The target was a DUF3303 domain-containing protein from Alphaproteobacteria, possibly one domain of it, with the sequence: MNVFFHGTISAGFEVLKTRIEDHMAGEMGKWVSEYRLADLGDGEVMCAMNVTDMESFGSLISSPEEAQWDIDNGAKYKSYMMEEMQDG

The starting binder was a nanobody with the sequence: QVQLQESGGGLVQPGGSLRLSCAASGTTISNDLLGWYRQAPGKERELVASIFILDYTNYAESVEGRFTISRDNVKNTLYLQMNSLKPEDTAMYYCRDQSDGSWGQGTQVTVSS

Here is the predicted structure of the unmutated complex.
């Protein structure tokens, strides 16, 4: 996993889950090899993703369509790059 | 408390340039999805440009090649460089921090001869 999101969604966890599933069935599935989505309650969510094409993924996340979806559903999140810790 | 303060708007001739700034306080913007929106009289607010982590950017078709979004994480400030301005670019311009849902109060850009 190399990208992490933490935030809230006013429309609720199931709305976010459905959106991610729809995206994974479409173009995002070409750029993201796996993800884990966690419901923290009260609209709070976390999502970890393994992004294999960061340019295409970034273009989707920053697109006008996704920005409007986030506004319409009250999605608010911070994004982080993750790097696997090296022991040794 | 997150606050966004826009500046840099004004009256400019067609073909001119302006640089908008959005100073953020109450949060750091380095991990945020940020955007510039505009709203012309009688029209809906539209996304003009956005910037994601690692400075991945997106632009509305109508401004691509003319406008450049950027940010300075040290100054905690978002920018919009607007070149080759057209009368159609006349609008109130707003910055938005998607991470907390905050909007600035807007800065007017007017492009007329």
């Amino acid at each position: 996993m190399n990208v992490f999101f933490h935030g809230t969604i006013s429309a609720g966890f199931e709305v976010l889950k459905t959106r991610i599933e729809d995206h994974m069935a479409g173009e995002m599935g070409k750029w993201v090899s796996e993800y884990r989505l966690a419901d923290l309650g009260d609209g709070e969510v976390m999502c970890a993703m393994n992004v294999t094409d960061m340019e295409s993924f970034g273009s989707l996340i920053s697109s006008p369509e996704e920005a409007q979806w986030d506004i319409d559903n009250g999605a608010k999140y911070k994004s982080y790059m993750m790097e696997e810790m090296q022991d040794g | 408390q997150v606050q966004l303060q826009e500046s840099g708007g004004g009256l400019v001739q067609p073909g001119g340039s302006l640089r908008l700034s959005c100073a953020a306080s109450g949060t750091t913007i380095s991990n945020d999805l940020l955007g510039w929106y505009r709203q012309a009289p009688g029209k809906e607010r539209e996304l003009v440009a956005s910037i994601f982590i690692l400075d991945y950017t997106n632009y509305a078709e109508s401004v691509e090649g003319r406008f450049t979004i950027s940010r300075d994480n040290v100054k905690n400030t978002l920018y919009l460089q607007m070149n080759s301005l057209k009368p159609e670019d006349t609008a109130m311009y707003y910055c938005r921090d998607q991470s907390d849902g905050s909007w600035g109060q807007g800065t007017q850009v007017t492009v007329s001869s």

The site comprised a helical stretch of the target, from Met54 to Ile71, and a strand from Ala75 to Met81. The binder's CDR1 and CDR3 lay mainly along the strand, while CDR2 reached both elements. Residues are numbered sequentially along each chain, without an antibody numbering scheme. All structures and binding outcomes were computed, and none was measured. Each trial was compared with the parent, the best design up to that point.

The first trial combined Asp32Tyr, Tyr56Asn and Asn58Thr. On the target, the original residues had respectively formed a salt bridge with Lys78, rested against Met54 and Glu55, and contacted Ser59 and Ser62. Together, the mutations appeared to disfavor predicted binding. No reliable complex emerged, so the loss of a charge pair and an aromatic contact was only a possible explanation.

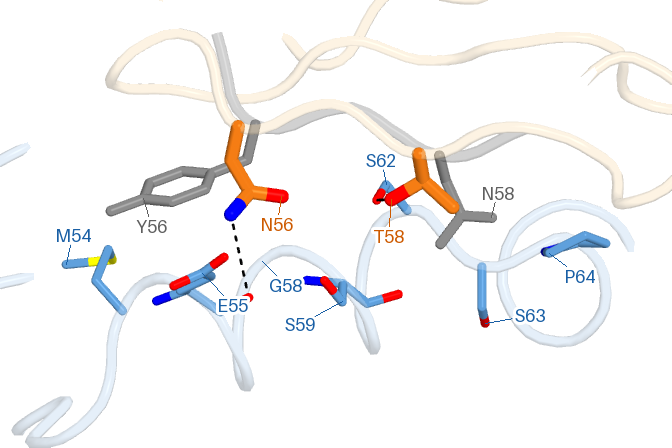
Tyr56Asn and Asn58Thr near target Met54, Glu55 and Ser62, with old side chains gray, new ones orange and target residues blue. Only one of the repeated predictions is pictured each time, with dashes for its possible hydrogen bonds; the text counts only contacts that most of the models share.

Leu54Ile, Ser99Lys and Gly101Trp followed. Leu54 had touched target Met81, Ser99 had hydrogen-bonded to the backbone of target Tyr77, and Gly101 had grazed target Lys76. The combination made predicted binding much weaker. The binder could not be placed with confidence, although a lysine introduced near target Lys76 and Lys78 may have been repelled.

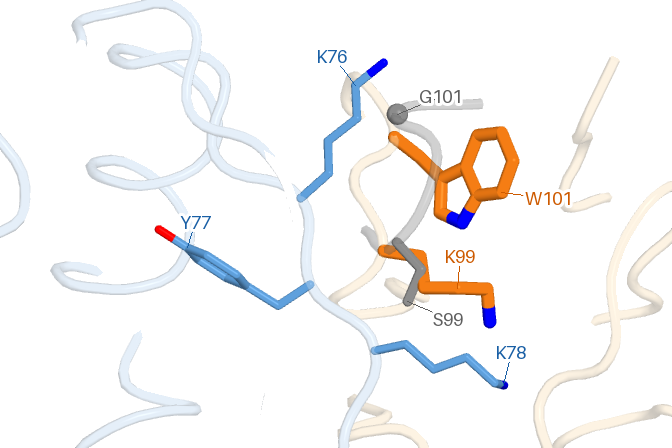
Ser99Lys and Gly101Trp beside target Lys76, Tyr77 and Lys78.

Ile53Leu altered a CDR2 residue lying against target Ser79 and Met81. According to the model, it likely had no effect on binding, and the parent was retained. Leucine, an isomer of isoleucine, kept both contacts, and the loss of the binder's Ser99 hydrogen bond carried no evident cost.

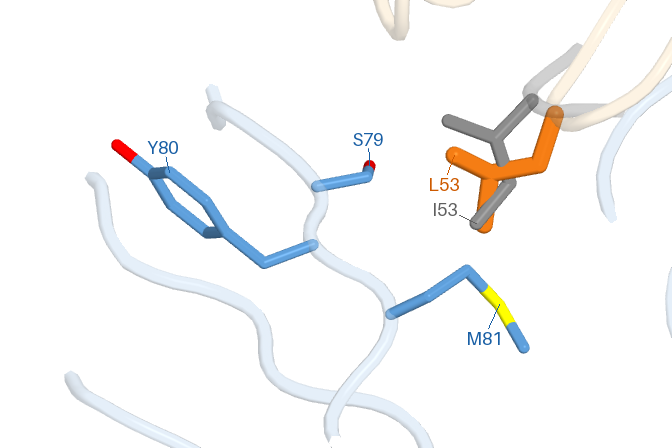
Ile53Leu beside target Ser79 and Met81.

Phe52Gln and Tyr56Lys replaced two aromatic residues. Phe52 had nestled among target Phe5, Phe57, Gly58, Ile61 and Ser79, and Tyr56 had covered target Met54 and Glu55. The pair appeared to disfavor predicted binding strongly. The resulting pose was too uncertain to interpret, but polar side chains were plausibly a poor match for this largely hydrophobic surface.

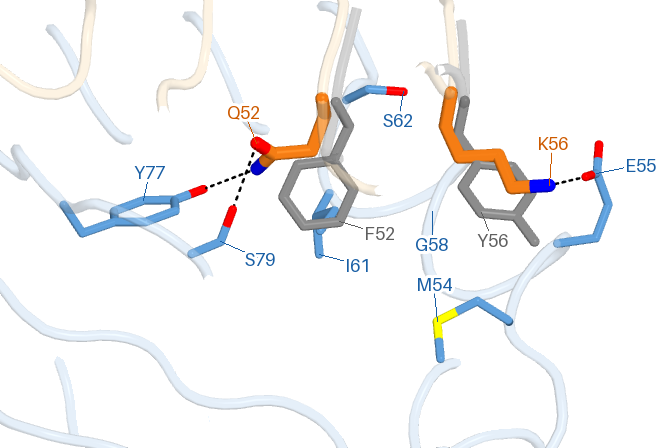
Phe52Gln and Tyr56Lys near target Met54, Glu55, Ile61 and Ser79.

The next trial joined Leu33Arg and Asn58Gly with Ile53Leu. Leu33 and Asn58 had both leaned on target Ser62, Asn58 also bonding to the target's Ser59 backbone, while Ile53 had touched target Ser79 and Met81. These mutations made predicted binding much stronger, and all three entered the parent. Arg33 formed a salt bridge with target Asp70 and a hydrogen bond to the backbone of target Ile61, and Leu53 now met target Val3, Phe57, Ile61 and Met81. Binder Thr27, Thr28 and Ser50 lost their hydrogen bonds. The new charge pair and a closer fit permitted by glycine may have outweighed these losses, though this trial could not apportion credit.

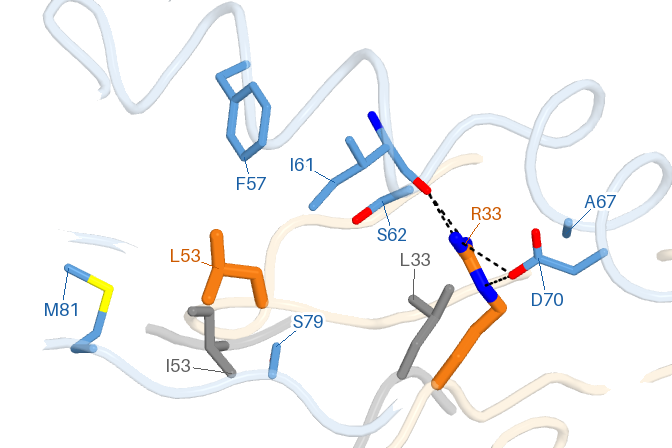
Leu33Arg and Ile53Leu among target Phe57, Ile61, Asp70 and Met81.

Phe52Ile and Thr57Ala were then introduced. Phe52 had contacted target Phe5, Ile61 and Ser79, whereas Thr57 had only brushed target Ser62. By the model's account, the pair likely enhanced binding, and both were carried forward. Ile52 settled against target Ile61, Ser62 and Tyr77, and the Ala57 backbone took over from binder Tyr56 in bonding to target Ser62. Binder Arg33 gained a hydrogen bond to target Tyr77. The smaller side chains perhaps let the loop seat more snugly.

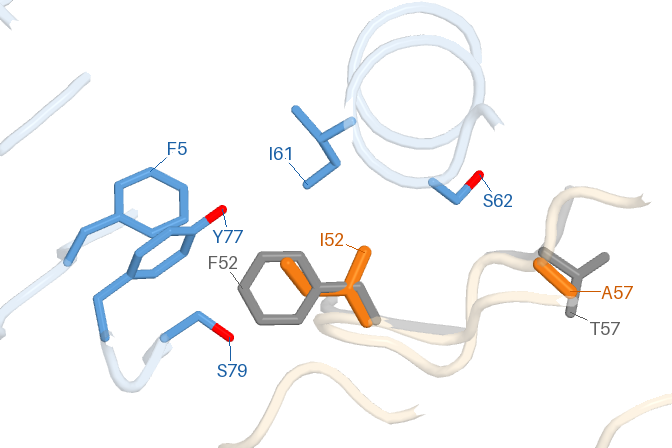
Phe52Ile and Thr57Ala near target Ile61, Ser62 and Tyr77.

Gly101Arg placed a long side chain where CDR3 had scarcely reached target Lys76. Taken on its own, it appeared to disfavor binding in the model. The arginine hydrogen-bonded to target Ser10 but pressed its positive charge close to target Lys76, and binder Leu53 and Gln98 lost some packing. Repulsion probably outweighed the added bond.

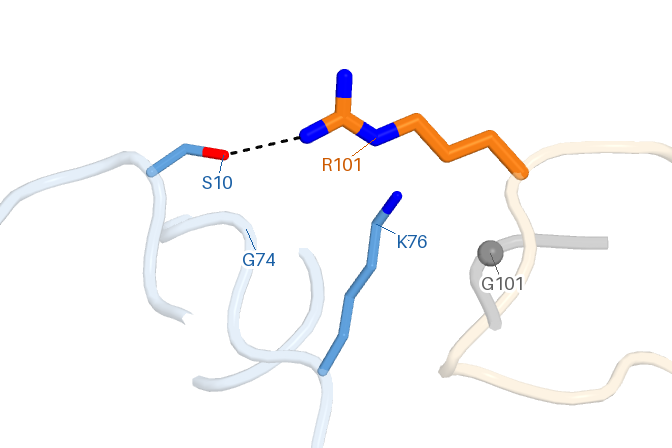
Gly101Arg near target Ser10 and Lys76.

Asn31Ser and Arg33Phe both altered CDR1. Asn31 had bonded to the target's Ser79 backbone and lain against its Lys78 and Tyr80, while Arg33 had linked target Ile61, Ala67, Asp70 and Tyr77. The mutations made predicted binding far weaker. Ser31 hardly reached the strand, and Phe33 occupied the hydrophobic patch around target Phe5, Phe57 and Ile61. This suggested that the binder had shifted on losing two polar anchors.

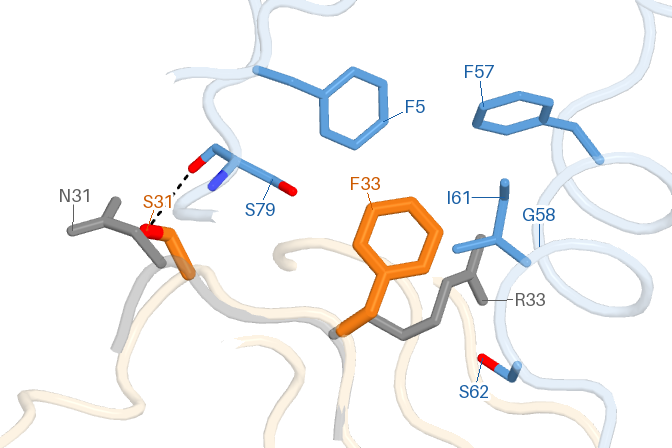
Asn31Ser and Arg33Phe near target Phe5, Phe57, Ile61 and Ser79, with the old binder superimposed on the new pose.

Tyr59Leu changed a residue in marginal contact with target Pro64. The model indicated that it likely left binding unaffected, and it was not adopted. Leucine was equally peripheral, so this position probably contributed little.

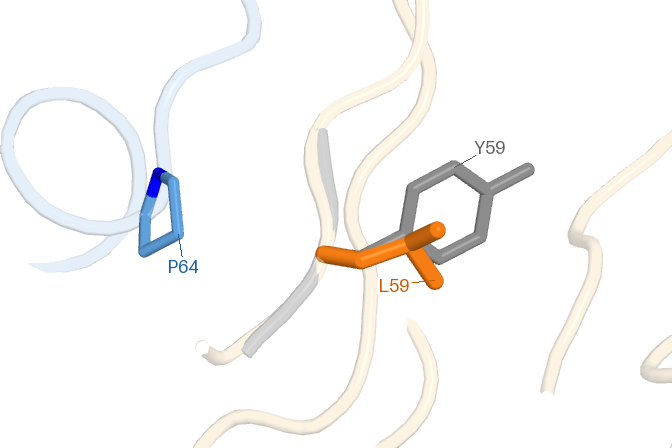
Tyr59Leu beside target Pro64.

Arg33Gly was next paired with Gln98Ile. Arg33 had supplied the salt bridge to target Asp70, and Gln98 had bonded to the backbones of target Asp70 and Ala75 while touching Ile71. Jointly, they appeared to disfavor predicted binding heavily. Both replacements made only glancing contacts with the strand. Neither side chain could donate a hydrogen bond, which probably left the region around target Asp70 unsecured.

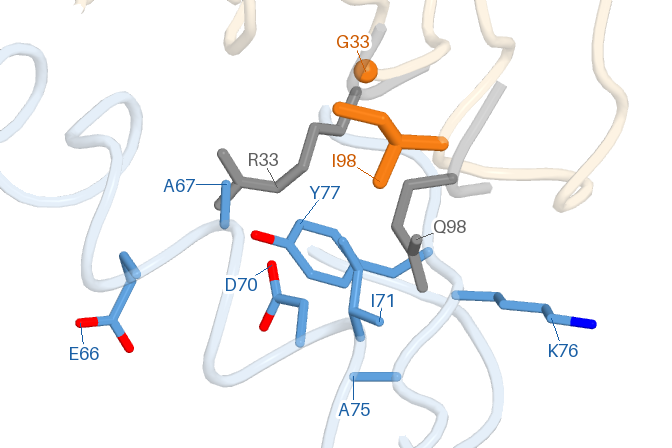
Arg33Gly and Gln98Ile near target Asp70, Ala75 and Tyr77.

Asp32Asn removed the charge from a residue that had formed a salt bridge with target Lys78. It made predicted binding essentially no different, and the parent kept aspartate. Asparagine hydrogen-bonded to the same lysine, suggesting that a neutral polar partner sufficed here.

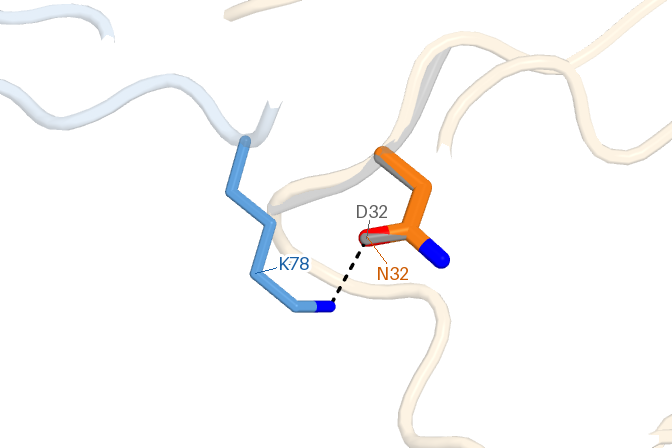
Asp32Asn beside target Lys78.

Ala57Pro modified a residue whose backbone had bonded to target Ser62. In the model, it likely diminished binding. That bond survived, but binder Leu53 and Leu54 both lost contact with target Met81, and Leu53 also left target Val3. The rigid proline ring may have bent CDR2 away from these residues.

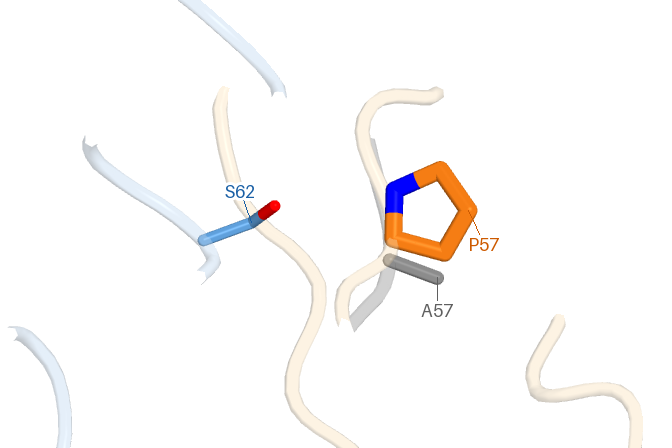
Ala57Pro beside target Ser62.

Gly58Asn restored the starting residue at a position where glycine had come to share a backbone hydrogen bond with target Ser62. By itself, it appeared to disfavor predicted binding strongly. Asparagine contacted target Ser59, Ser62, Ser63 and Pro64, and the original hydrogen bonds of binder Thr27, Thr28 and Ser50 returned. However, binder positions 57 and 58 both lost their backbone bonds to target Ser62. The side chain probably held the loop off the helix, implying that glycine had contributed to the earlier gain.

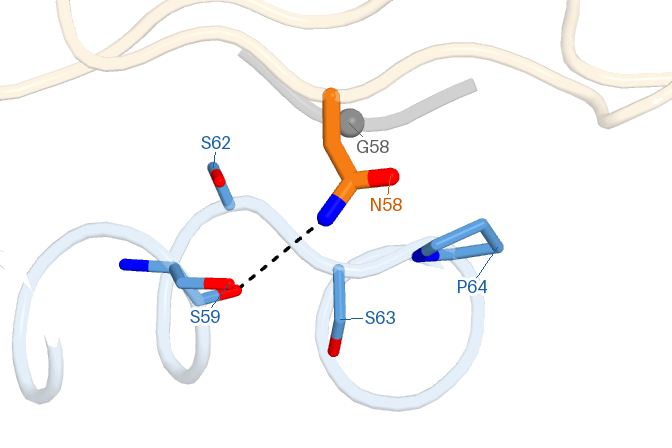
Gly58Asn near target Ser59, Ser62, Ser63 and Pro64.

Asp100Glu lengthened an acidic CDR3 residue that had made only faint contact with target Lys76. It made predicted binding stronger and was incorporated into the parent. Glutamate formed a salt bridge with target Lys78, its extra methylene presumably supplying the necessary reach.

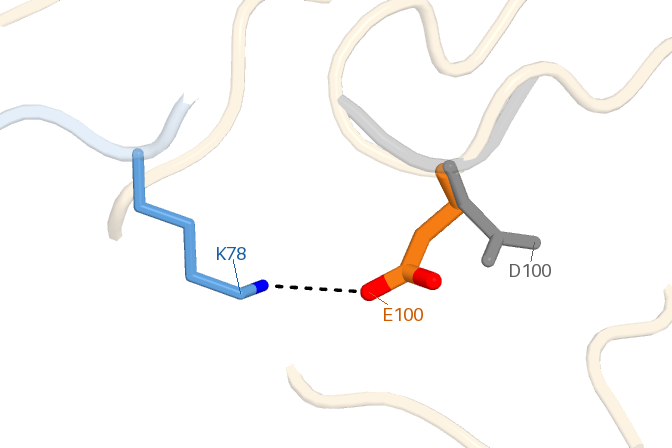
Asp100Glu beside target Lys78.

Tyr56Leu and Ser99Tyr came next. Tyr56 had covered target Met54, Glu55 and Gly58, and Ser99 had bonded to the target's Tyr77 backbone. According to the model, the pair likely diminished binding greatly. Leu56 still lay on the helix, while Tyr99 spread across target Lys76, Tyr77 and Lys78 without the serine's hydrogen bond. Binder Leu47, Ile52 and Leu53 each lost a helical contact. Added bulk may have tilted the binder, but the contacts did not establish which mutation was responsible.

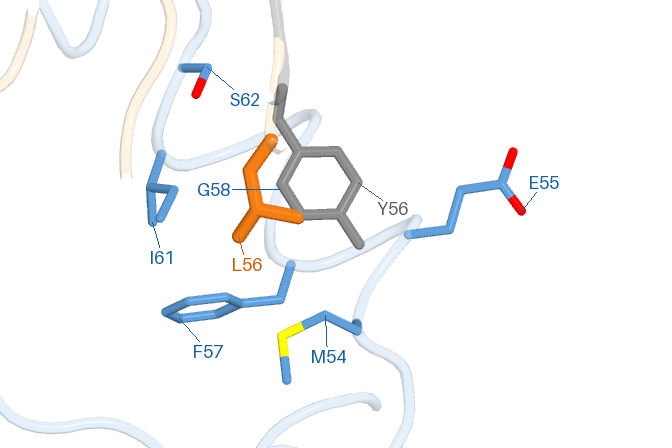
Tyr56Leu near target Met54, Phe57, Gly58 and Ser62.

Leu53Tyr was combined with Ser99Asp. Leu53 had fitted among target Phe57, Ile61 and Met81, and Ser99 had maintained its bond to target Tyr77. Together, they appeared to disfavor predicted binding severely. No dependable pose was obtained. Tyrosine may have crowded the hydrophobic patch, and aspartate may have been a poor partner for the strand backbone.

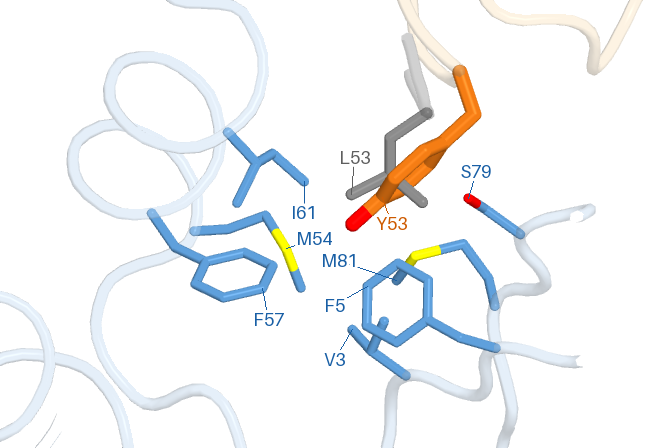
Leu53Tyr among target Phe57, Ile61 and Met81.

The best design carried Leu33Arg, Phe52Ile, Ile53Leu, Thr57Ala, Asn58Gly and Asp100Glu. It had a confidently modelled interface and was predicted to bind far better than the starting nanobody. Its sequence was: QVQLQESGGGLVQPGGSLRLSCAASGTTISNDRLGWYRQAPGKERELVASIILLDYAGYAESVEGRFTISRDNVKNTLYLQMNSLKPEDTAMYYCRDQSEGSWGQGTQVTVSS

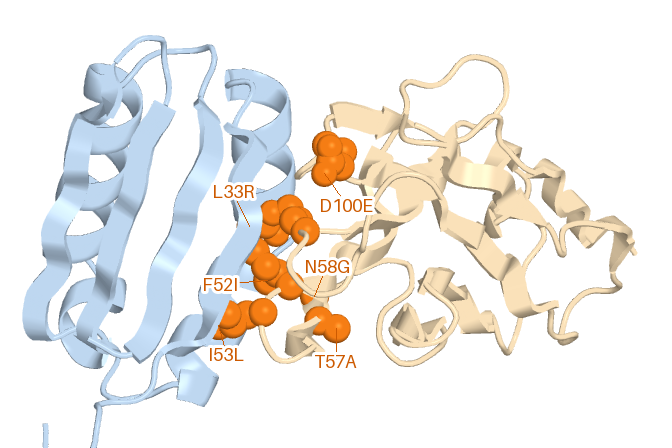
The final complex, with the target pale blue, the binder pale orange and side chains that differ from the start as orange spheres.

Overall, the predictions favored aliphatic residues at binder positions 52 and 53, against the target surface formed by Phe57, Ile61, Tyr77 and Met81. They favored glycine at binder position 58 and alanine at 57, bringing the backbone close to target Ser62. The preferred charge pairs joined binder Arg33 to target Asp70 and binder Glu100 to target Lys78, while position 32 accepted aspartate or asparagine. Binder Asn31, Gln98 and Ser99 bonded to the target backbone, and Tyr56 covered the helix near target Met54. Every trial replacing one of these four fared worse, although none did so in isolation. The clearest features to avoid, on these predictions, were asparagine at binder position 58, proline at 57 and a positive charge beside target Lys76.